# Fitting a helical minibinder to a bacterial SRPBCC protein

A phenylalanine sat at the heart of this site, next to a proline and a glycine and surrounded by arginines and lysines. It belonged to the target, a bacterial SRPBCC domain-containing protein. The binder, 69 residues long, met it with two helices.

Target sequence: MARKTTYRSRIQRTIDAPAAKAFDAWVDAKTNAKWYASSANHDAKVGGAYSNSNGDKGQFLEVSKGKKLRYTWENPKNAPGTVVTVNFRPFGRNKCKVQVTHSKLPKKTDIDKFQEYWNWATDSLKSFIDNGRRMTMDAWKKAQAAEAKAAAAAKAAPAKKAAPARKPAAKKAAPARKK

Starting binder: MTEEEYDAKVDALMEAYTAFAEKAEKIQNKYPKDKELHKKLDKLLEIAYKAVQAMEKELEEILEEQNEQ

The predicted pose of the binder on its target:
């Protein structure tokens, strides 16, 4: 009898804060409600429950202060019975890497779905840490579309031309061949 | 390899990385004006992080191949 295949999604985000600060922003319900959901309740200990206004709920499976969270993720509109693991890894002074792995996903199509979802969520975290402001999913999607449009325009603009020689600052030349 | 074994191997890789990263941060904090030291440590951190990510990806591919059988 074949076992049921499950899938996992993984993203990461560089955050301009120490790992402990990003961890606290994720685990502390009052702070979490400033970048993620509109309100949250977290009993952030192994076996403790959480819920939020997005309809998410579950239990904490691992809470390693400043380093790692693991919790079940249950949402009626999404993939109930899944697991989220968040690692907060130092990356130099006042920087960290936040990696989100969403596992036990029941469908292969959930991979891309939750990559988009957690890219939004971690961009919202970054915006909160950098500017004190959350980023709604709608605002995030607009920003992603604007970025894609700008990138496409930049790729198409130089139809053909020998760019002026790279100058040491005497001119405002186009970006170098650094891509 | 089971999912539990996969998770344990990834945890061990990341624990080793984190120990290195924490030491690097402590050195940076002790010498906050030494730009050359900071640049070298940041470079080493990037190399170490990419190496751990590559190993994590290899483990994930092994796990995914087993799930397809």
């Amino acid at each position: 009898m074949a076992r049921k295949t499950t899938y996992r999604s993984r993203i990461q985000r560089t955050i301009d804060a120490p790992a402990a600060k990003a961890f606290d922003a994720w685990v502390d319900a009052k702070t979490n409600a400033k970048w993620y959901a509109s309100s949250a309740n977290h009993d952030a200990k192994v076996g403790g429950a959480y819920s939020n206004s997005n309809g998410d709920k579950g239990q904490f499976l691992e809470v390693s202060k400043g380093k790692k969270l693991r919790y079940t993720w249950e949402n009626p509109k999404n993939a109930p019975g899944t697991v989220v693991t968040v690692n907060f890894r130092p990356f130099g002074r006042n920087k960290c890497k936040v990696q989100v792995t969403h596992s036990k996903l029941p469908k292969k199509t959930d991979i891309d779905k939750f990559q988009e979802y957690w890219n939004w969520a971690t961009d919202s975290l970054k915006s909160f840490i950098d500017n004190g402001r959350r980023m709604t999913m709608d605002a995030w999607k607009k920003a992603q579309a604007a970025e894609a449009k700008a990138a496409a325009a930049a790729k198409a603009a130089p139809a053909k031309k020998a760019a002026p020689a790279r100058k040491p600052a005497a001119k405002k030349a186009a970006p170098a061949r650094k891509k | 390899m089971t999912e539990e074994e996969y998770d344990a191997k990834v945890d061990a890789l990341m624990e080793a990385y984190t120990a290195f990263a924490e030491k690097a941060e402590k050195i940076q904090n002790k010498y906050p004006k030494d730009k050359e030291l900071h640049k070298k440590l940041d470079k080493l951190l990037e190399i170490a992080y990419k190496a751990v990510q590559a190993m994590e990806k290899e483990l994930e591919e092994i796990l995914e191949e087993q799930n397809e059988q």

Every structure and outcome here was computed, with no measured affinity behind it. Each variant was built on, and compared with, the best design so far, called the baseline.

## 1. Positions 25 and 28

With arginine in place of both Glu25 and Gln28, predicted binding was greatly diminished. In the first helix, Glu25 had grazed the target's Pro90 and Gly92, while Gln28 hydrogen-bonded to its Arg93 backbone. The variant could not be placed reliably, perhaps because the added positive charge repelled Arg93.

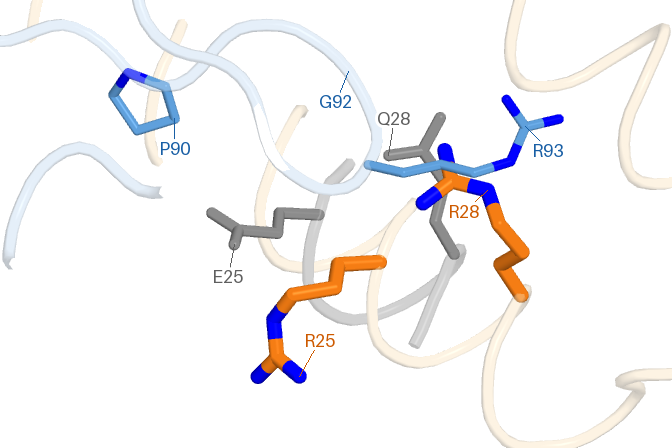
Arginines at binder positions 25 and 28 near target Pro90, Gly92 and Arg93, with old side chains gray, new ones orange and target residues blue. The close-ups each come from a single predicted structure, whose polar contacts are dashed; the text counts only contacts that most of the models share.

## 2. Positions 38 and 63

The short version for aspartate in place of His38 and asparagine in place of Leu63: no predicted change in binding. On the second helix, Asp38 turned a glancing contact with the target's Arg93 into a salt bridge, while Asn63 lost a faint touch on its Arg8. The binder's Tyr49 also shed contacts, possibly cancelling any gain.

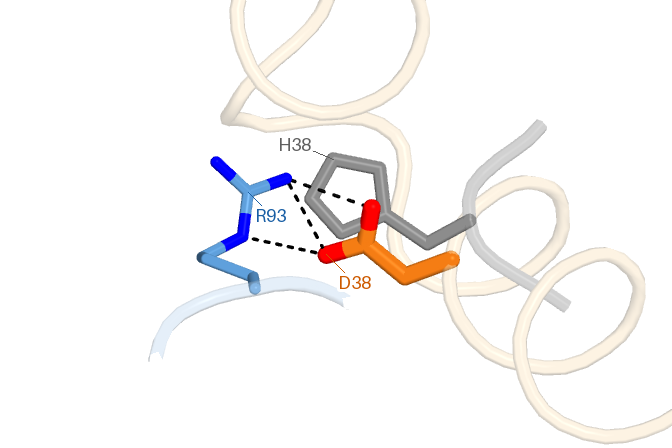
Aspartate in place of binder His38, beside target Arg93.

## 3. Positions 21 and 28

Against the baseline, valine in place of Ala21 with tyrosine in place of Gln28 was predicted to lose on binding. Valine rested on the target's Pro90, as alanine had. Tyrosine lay against its Arg93 without glutamine's backbone hydrogen bond, and the binder's Asn29 lost its bond to that arginine too.

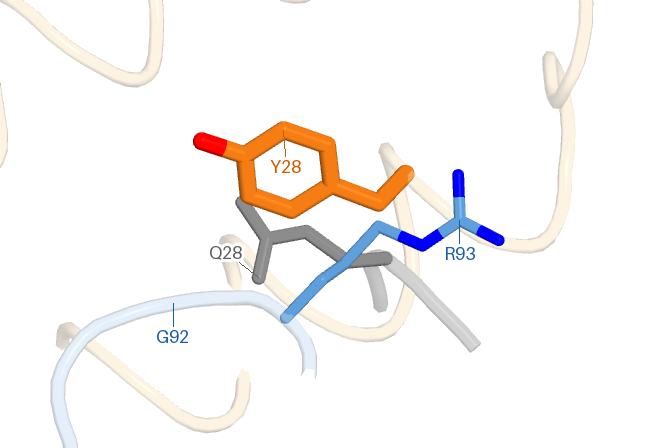
Tyrosine in place of binder Gln28, near target Gly92 and Arg93.

## 4. Positions 3, 49 and 60

This variant had histidine in place of Glu3, asparagine in place of Tyr49 and arginine in place of Glu60; predicted binding was diminished. The glutamates' salt bridges to the target's Lys104 and Arg10 vanished. Tyr49 had spanned the target's Gln12, Arg89, Phe91 and Lys97, but the smaller asparagine reached only Phe91, in a different binding pose.

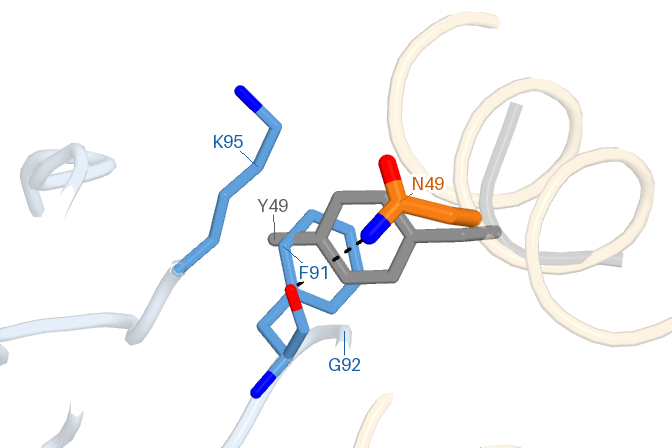
Asparagine in place of binder Tyr49 near target Phe91, Gly92 and Lys95, with the old binder overlaid on the new pose.

## 5. Positions 38 and 53

The short version for tyrosine in place of His38 and asparagine in place of Gln53: weaker predicted binding. Tyr38 packed against the target's Arg93, and Asn53 kept the hydrogen bond to its Gln12. The cost may have come elsewhere, as the binder's Tyr6 and Gln28 lost hydrogen bonds to Arg10 and the Arg93 backbone, respectively.

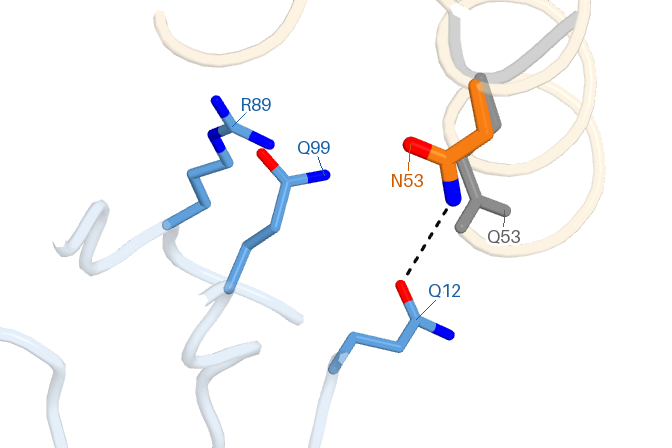
Asparagine in place of binder Gln53, among target Gln12, Arg89 and Gln99.

## 6. Positions 25 and 53

Against the baseline, histidine in place of both Glu25 and Gln53 lost on predicted binding. His25 sat more snugly on the target's Pro90 and Gly92, but His53 only brushed its Gln12, where glutamine had hydrogen-bonded. The binder's Gln28 again let go of the target's backbone, so the extra packing apparently did not cover the polar losses.

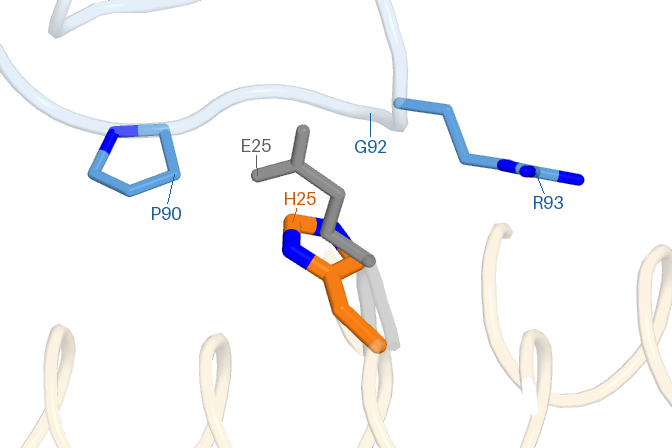
Histidine in place of binder Glu25, near target Pro90, Gly92 and Arg93.

## 7. Positions 17 and 49

With phenylalanine in place of Tyr17 and arginine in place of Tyr49, modelled binding was diminished. Tyr17 had leaned on the target's Arg89 and hydrogen-bonded to its Pro90 backbone. Phenylalanine, lacking the hydroxyl, settled on Phe91 and Gly92 as the binder took a different pose. Arg49 kept only the Phe91 contact.

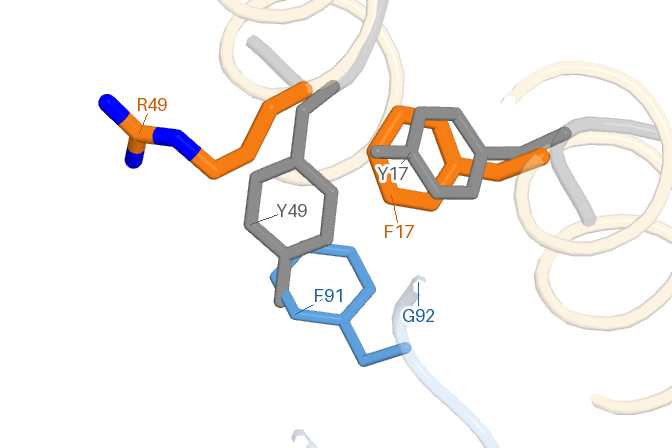
Binder Phe17 and Arg49 replacing tyrosines near target Phe91 and Gly92, with the old binder overlaid on the new pose.

## 8. Positions 21 and 22

The short version for valine in place of Ala21 and glutamine in place of Glu22: worse predicted binding. Gln22 lost glancing contacts with the target's Lys67 and Pro90, the pose shifted, and the binder's Gln28 lost its backbone bond. Val21 still touched Pro90, but this second setback involving it suggested little room there.

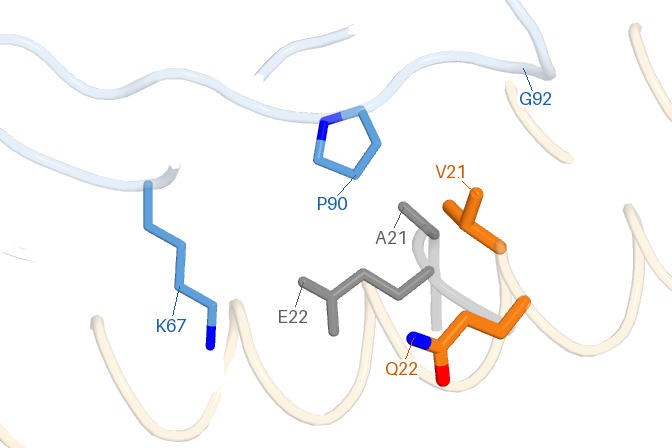
Valine and glutamine in place of binder Ala21 and Glu22, near target Lys67, Pro90 and Gly92.

## 9. Positions 46 and 60

Against the baseline, serine in place of Glu46 with leucine in place of Glu60 was a predicted tie. Serine nearly lost touch with the target's Phe91, and leucine kept the packing on its Arg8 but not the Arg10 salt bridge. Hydrogen bonds to the target's Gln12 went too. The contacts did not explain the tie.

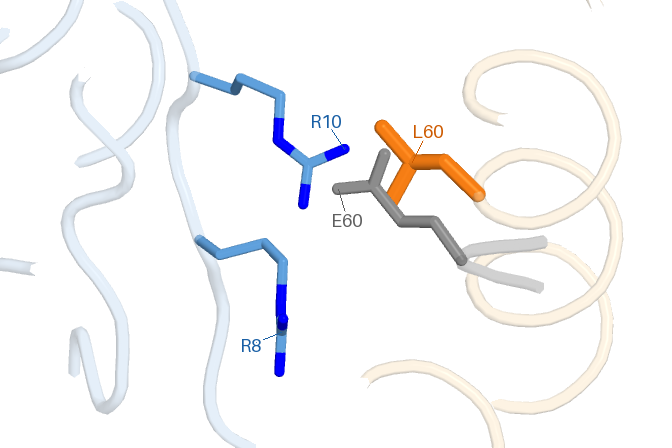
Leucine in place of binder Glu60, beside target Arg8 and Arg10.

## 10. Positions 46 and 49

This variant carried lysine in place of Glu46 and phenylalanine in place of Tyr49; predicted binding was preserved. Lysine packed on the target's Phe91 as glutamate had, presumably through its carbon chain. Phe49 gave up the Arg89 contact and the Gln12 hydrogen bond but still covered Gln12, Phe91 and Lys97, suggesting a dispensable hydroxyl.

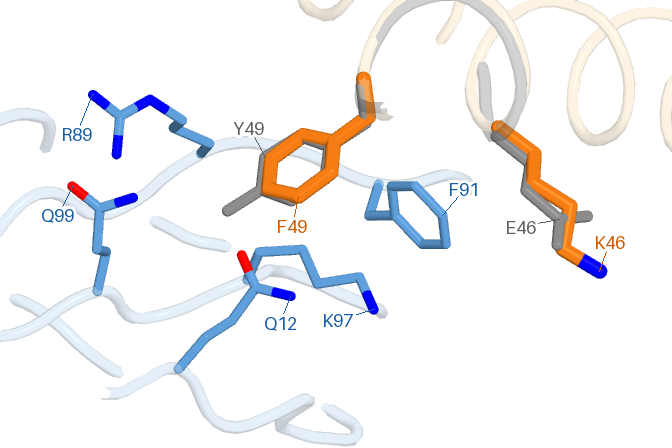
Binder Lys46 and Phe49 replacing glutamate and tyrosine, near target Gln12, Arg89, Phe91, Lys97 and Gln99.

## 11. Positions 14 and 25

The short version for tryptophan in place of Met14 and glutamine in place of Glu25: better predicted binding. Tryptophan took over methionine's contact with the target's Arg89, offering the broad ring that arginines often favor. Gln25 hydrogen-bonded to the target's backbone at Gly92 and Arg93; unlike glutamate, its amide can donate such bonds. Either could have helped, and both entered the baseline.

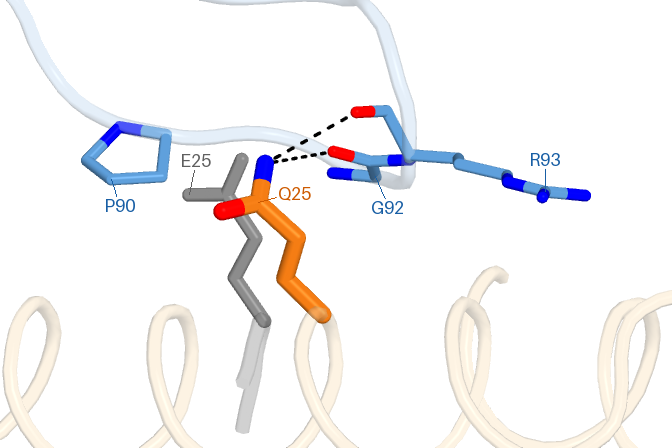
Glutamine in place of binder Glu25, near target Pro90, Gly92 and Arg93.

## 12. Positions 49 and 60

Against the new baseline, lysine in place of Tyr49 with arginine in place of Glu60 tied on predicted binding. Lys49 held only the target's Phe91, and Arg60 abandoned the salt bridges to its Arg8 and Arg10. The pose shifted, costing contacts at the binder's Tyr17 and Gln25, but its Asp7 engaged both arginines, which may have compensated.

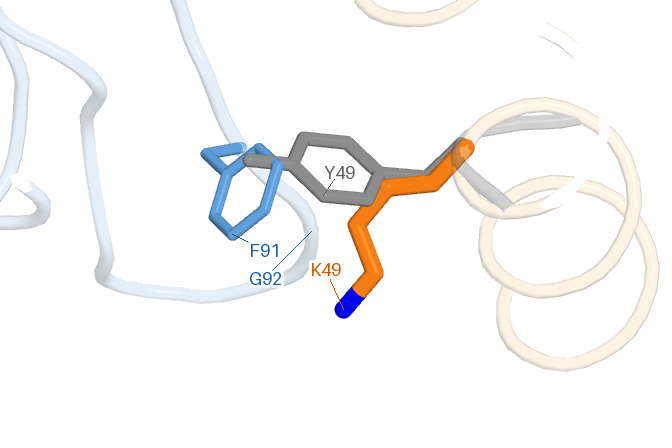
Lysine in place of binder Tyr49 near target Phe91 and Gly92, with the old binder overlaid on the new pose.

## 13. Positions 28, 45 and 56

With methionine in place of Gln28, isoleucine in place of Leu45 and aspartate in place of Glu56, predicted binding was enhanced. Flexible Met28 traded a backbone hydrogen bond for packing along the target's Gly92 and Arg93, and the binder's His38 also settled against Arg93. Ile45 stayed on the target's Phe91, while Asp56 kept the Arg10 salt bridge but lost a bond to Gln99. All three were carried forward, their individual shares unknown.

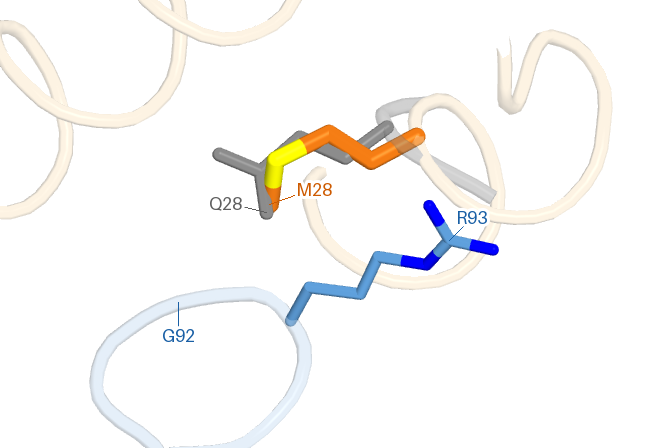
Methionine in place of binder Gln28, beside target Gly92 and Arg93.

## 14. Positions 7 and 50

The short version for asparagine in place of both Asp7 and Lys50: no change expected in binding. Neither position held the target steadily before or after, although Asp7 had in some earlier models. Elsewhere, the binder's Glu60 gained a salt bridge to the target's Arg8, while Tyr6 lost its bond to Arg10.

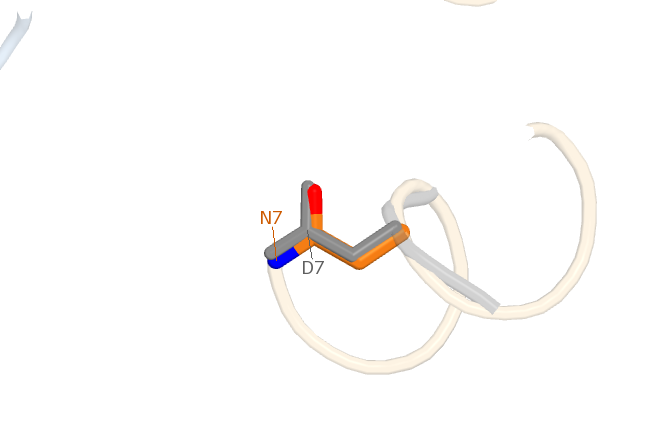
Asparagine in place of binder Asp7, with no target residue close enough to draw.

## 15. Positions 6 and 49

Against the baseline, phenylalanine in place of both Tyr6 and Tyr49 won on predicted binding. Phe6, in the first helix, merely grazed the target's Arg10, and Phe49 still covered its Gln12, Phe91 and Lys97. Each had lost a hydrogen bond, so the contacts did not explain the gain. The pair joined the baseline.

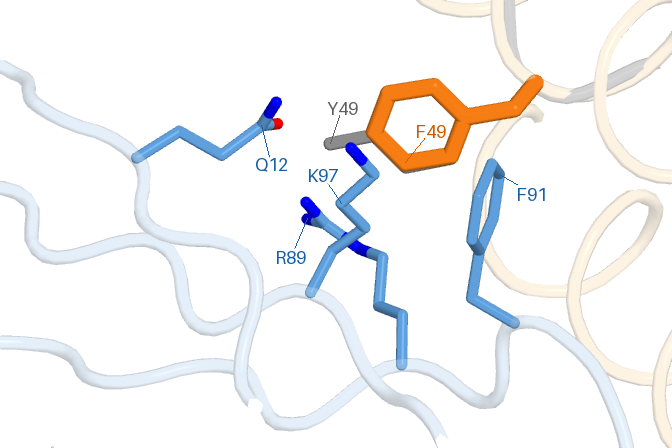
Phenylalanine in place of binder Tyr49, among target Gln12, Arg89, Phe91 and Lys97.

## 16. Positions 49 and 60

This variant had valine in place of both Phe49 and Glu60; predicted binding was sharply diminished. Val49 still touched the target's Phe91 and Lys97 but not Gln12, and Val60 could not salt-bridge to Arg10. The binder's Glu3 and Asp11 lost their salt bridges too, and Thr18 left the target's Pro90. Valine is a poor helix former, which may have spread the damage.

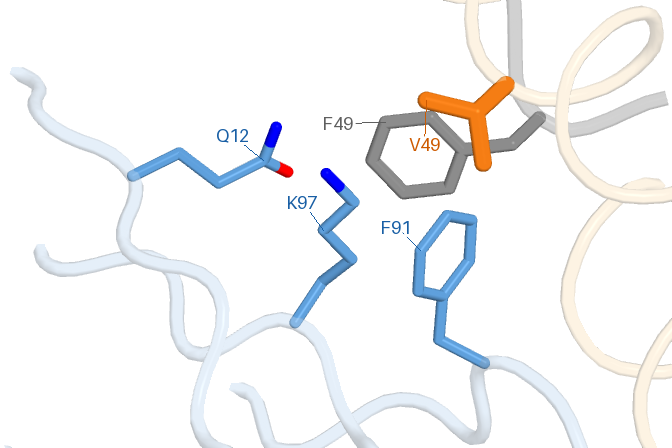
Valine in place of binder Phe49, near target Gln12, Phe91 and Lys97.

## 17. Positions 6, 7 and 15

The short version for tyrosine in place of Phe6, asparagine in place of Asp7 and alanine in place of Glu15: weaker predicted binding. Tyr6 now hydrogen-bonded to the target's Arg8, and the other positions had no steady contact before or after. Removing acids may have lessened attraction to this basic surface, though Asn7 had been tolerated earlier.

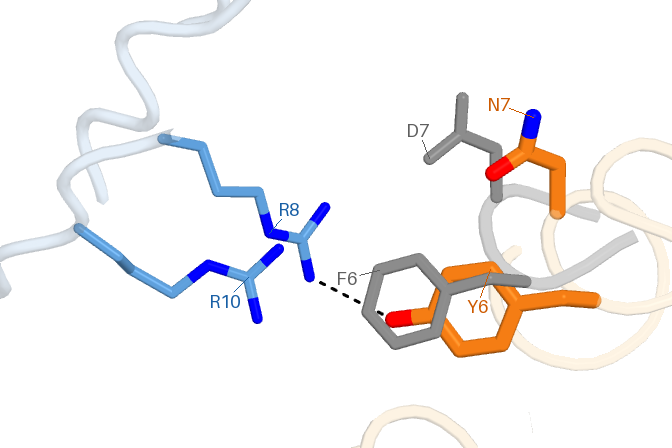
Tyrosine and asparagine in place of binder Phe6 and Asp7, near target Arg8 and Arg10.

## What this target wants

The best design was variant 15, carrying Phe6, Trp14, Gln25, Met28, Ile45, Phe49 and Asp56. Its interface was modelled confidently, and its predicted binding was far better than the starting binder's.

Final binder: MTEEEFDAKVDALWEAYTAFAEKAQKIMNKYPKDKELHKKLDKLIEIAFKAVQAMDKELEEILEEQNEQ

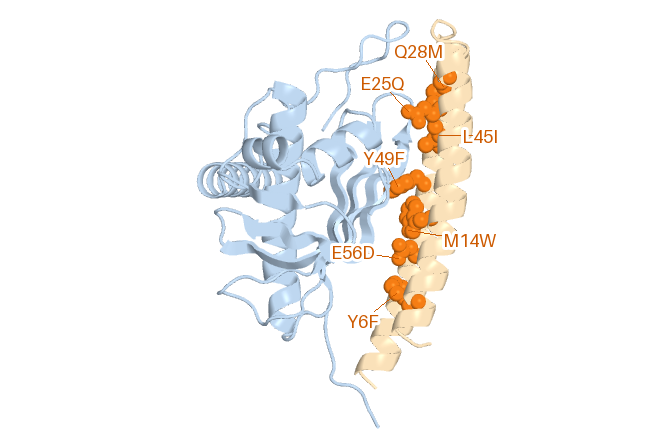
The final complex, with the target pale blue, the binder pale orange and side chains that differ from the start as orange spheres.

The predictions favored surrounding the target's Phe91 with nonpolar surface from binder Ile45, Phe49 and the carbon chain of residue 46. Along the first helix they favored tryptophan at 14 against the target's Arg89, Tyr17 bonding to its Pro90 backbone, and Thr18 and a small Ala21 resting on that proline. At the target's Gly92 and Arg93, the preferred set was an amide at 25 and methionine at 28, supported by Asn29 and His38. Binder acids at 3, 11, 56 and 60 paired with the target's Lys104, Lys68 and Arg10, although the one at 60 was sometimes expendable.

The predictions argued against paired arginines at 25 and 28, valine at 21, and short side chains at 49, although each was tested only alongside other substitutions. They also favored phenylalanine at 6 and 49 together, despite the hydrogen bonds given up.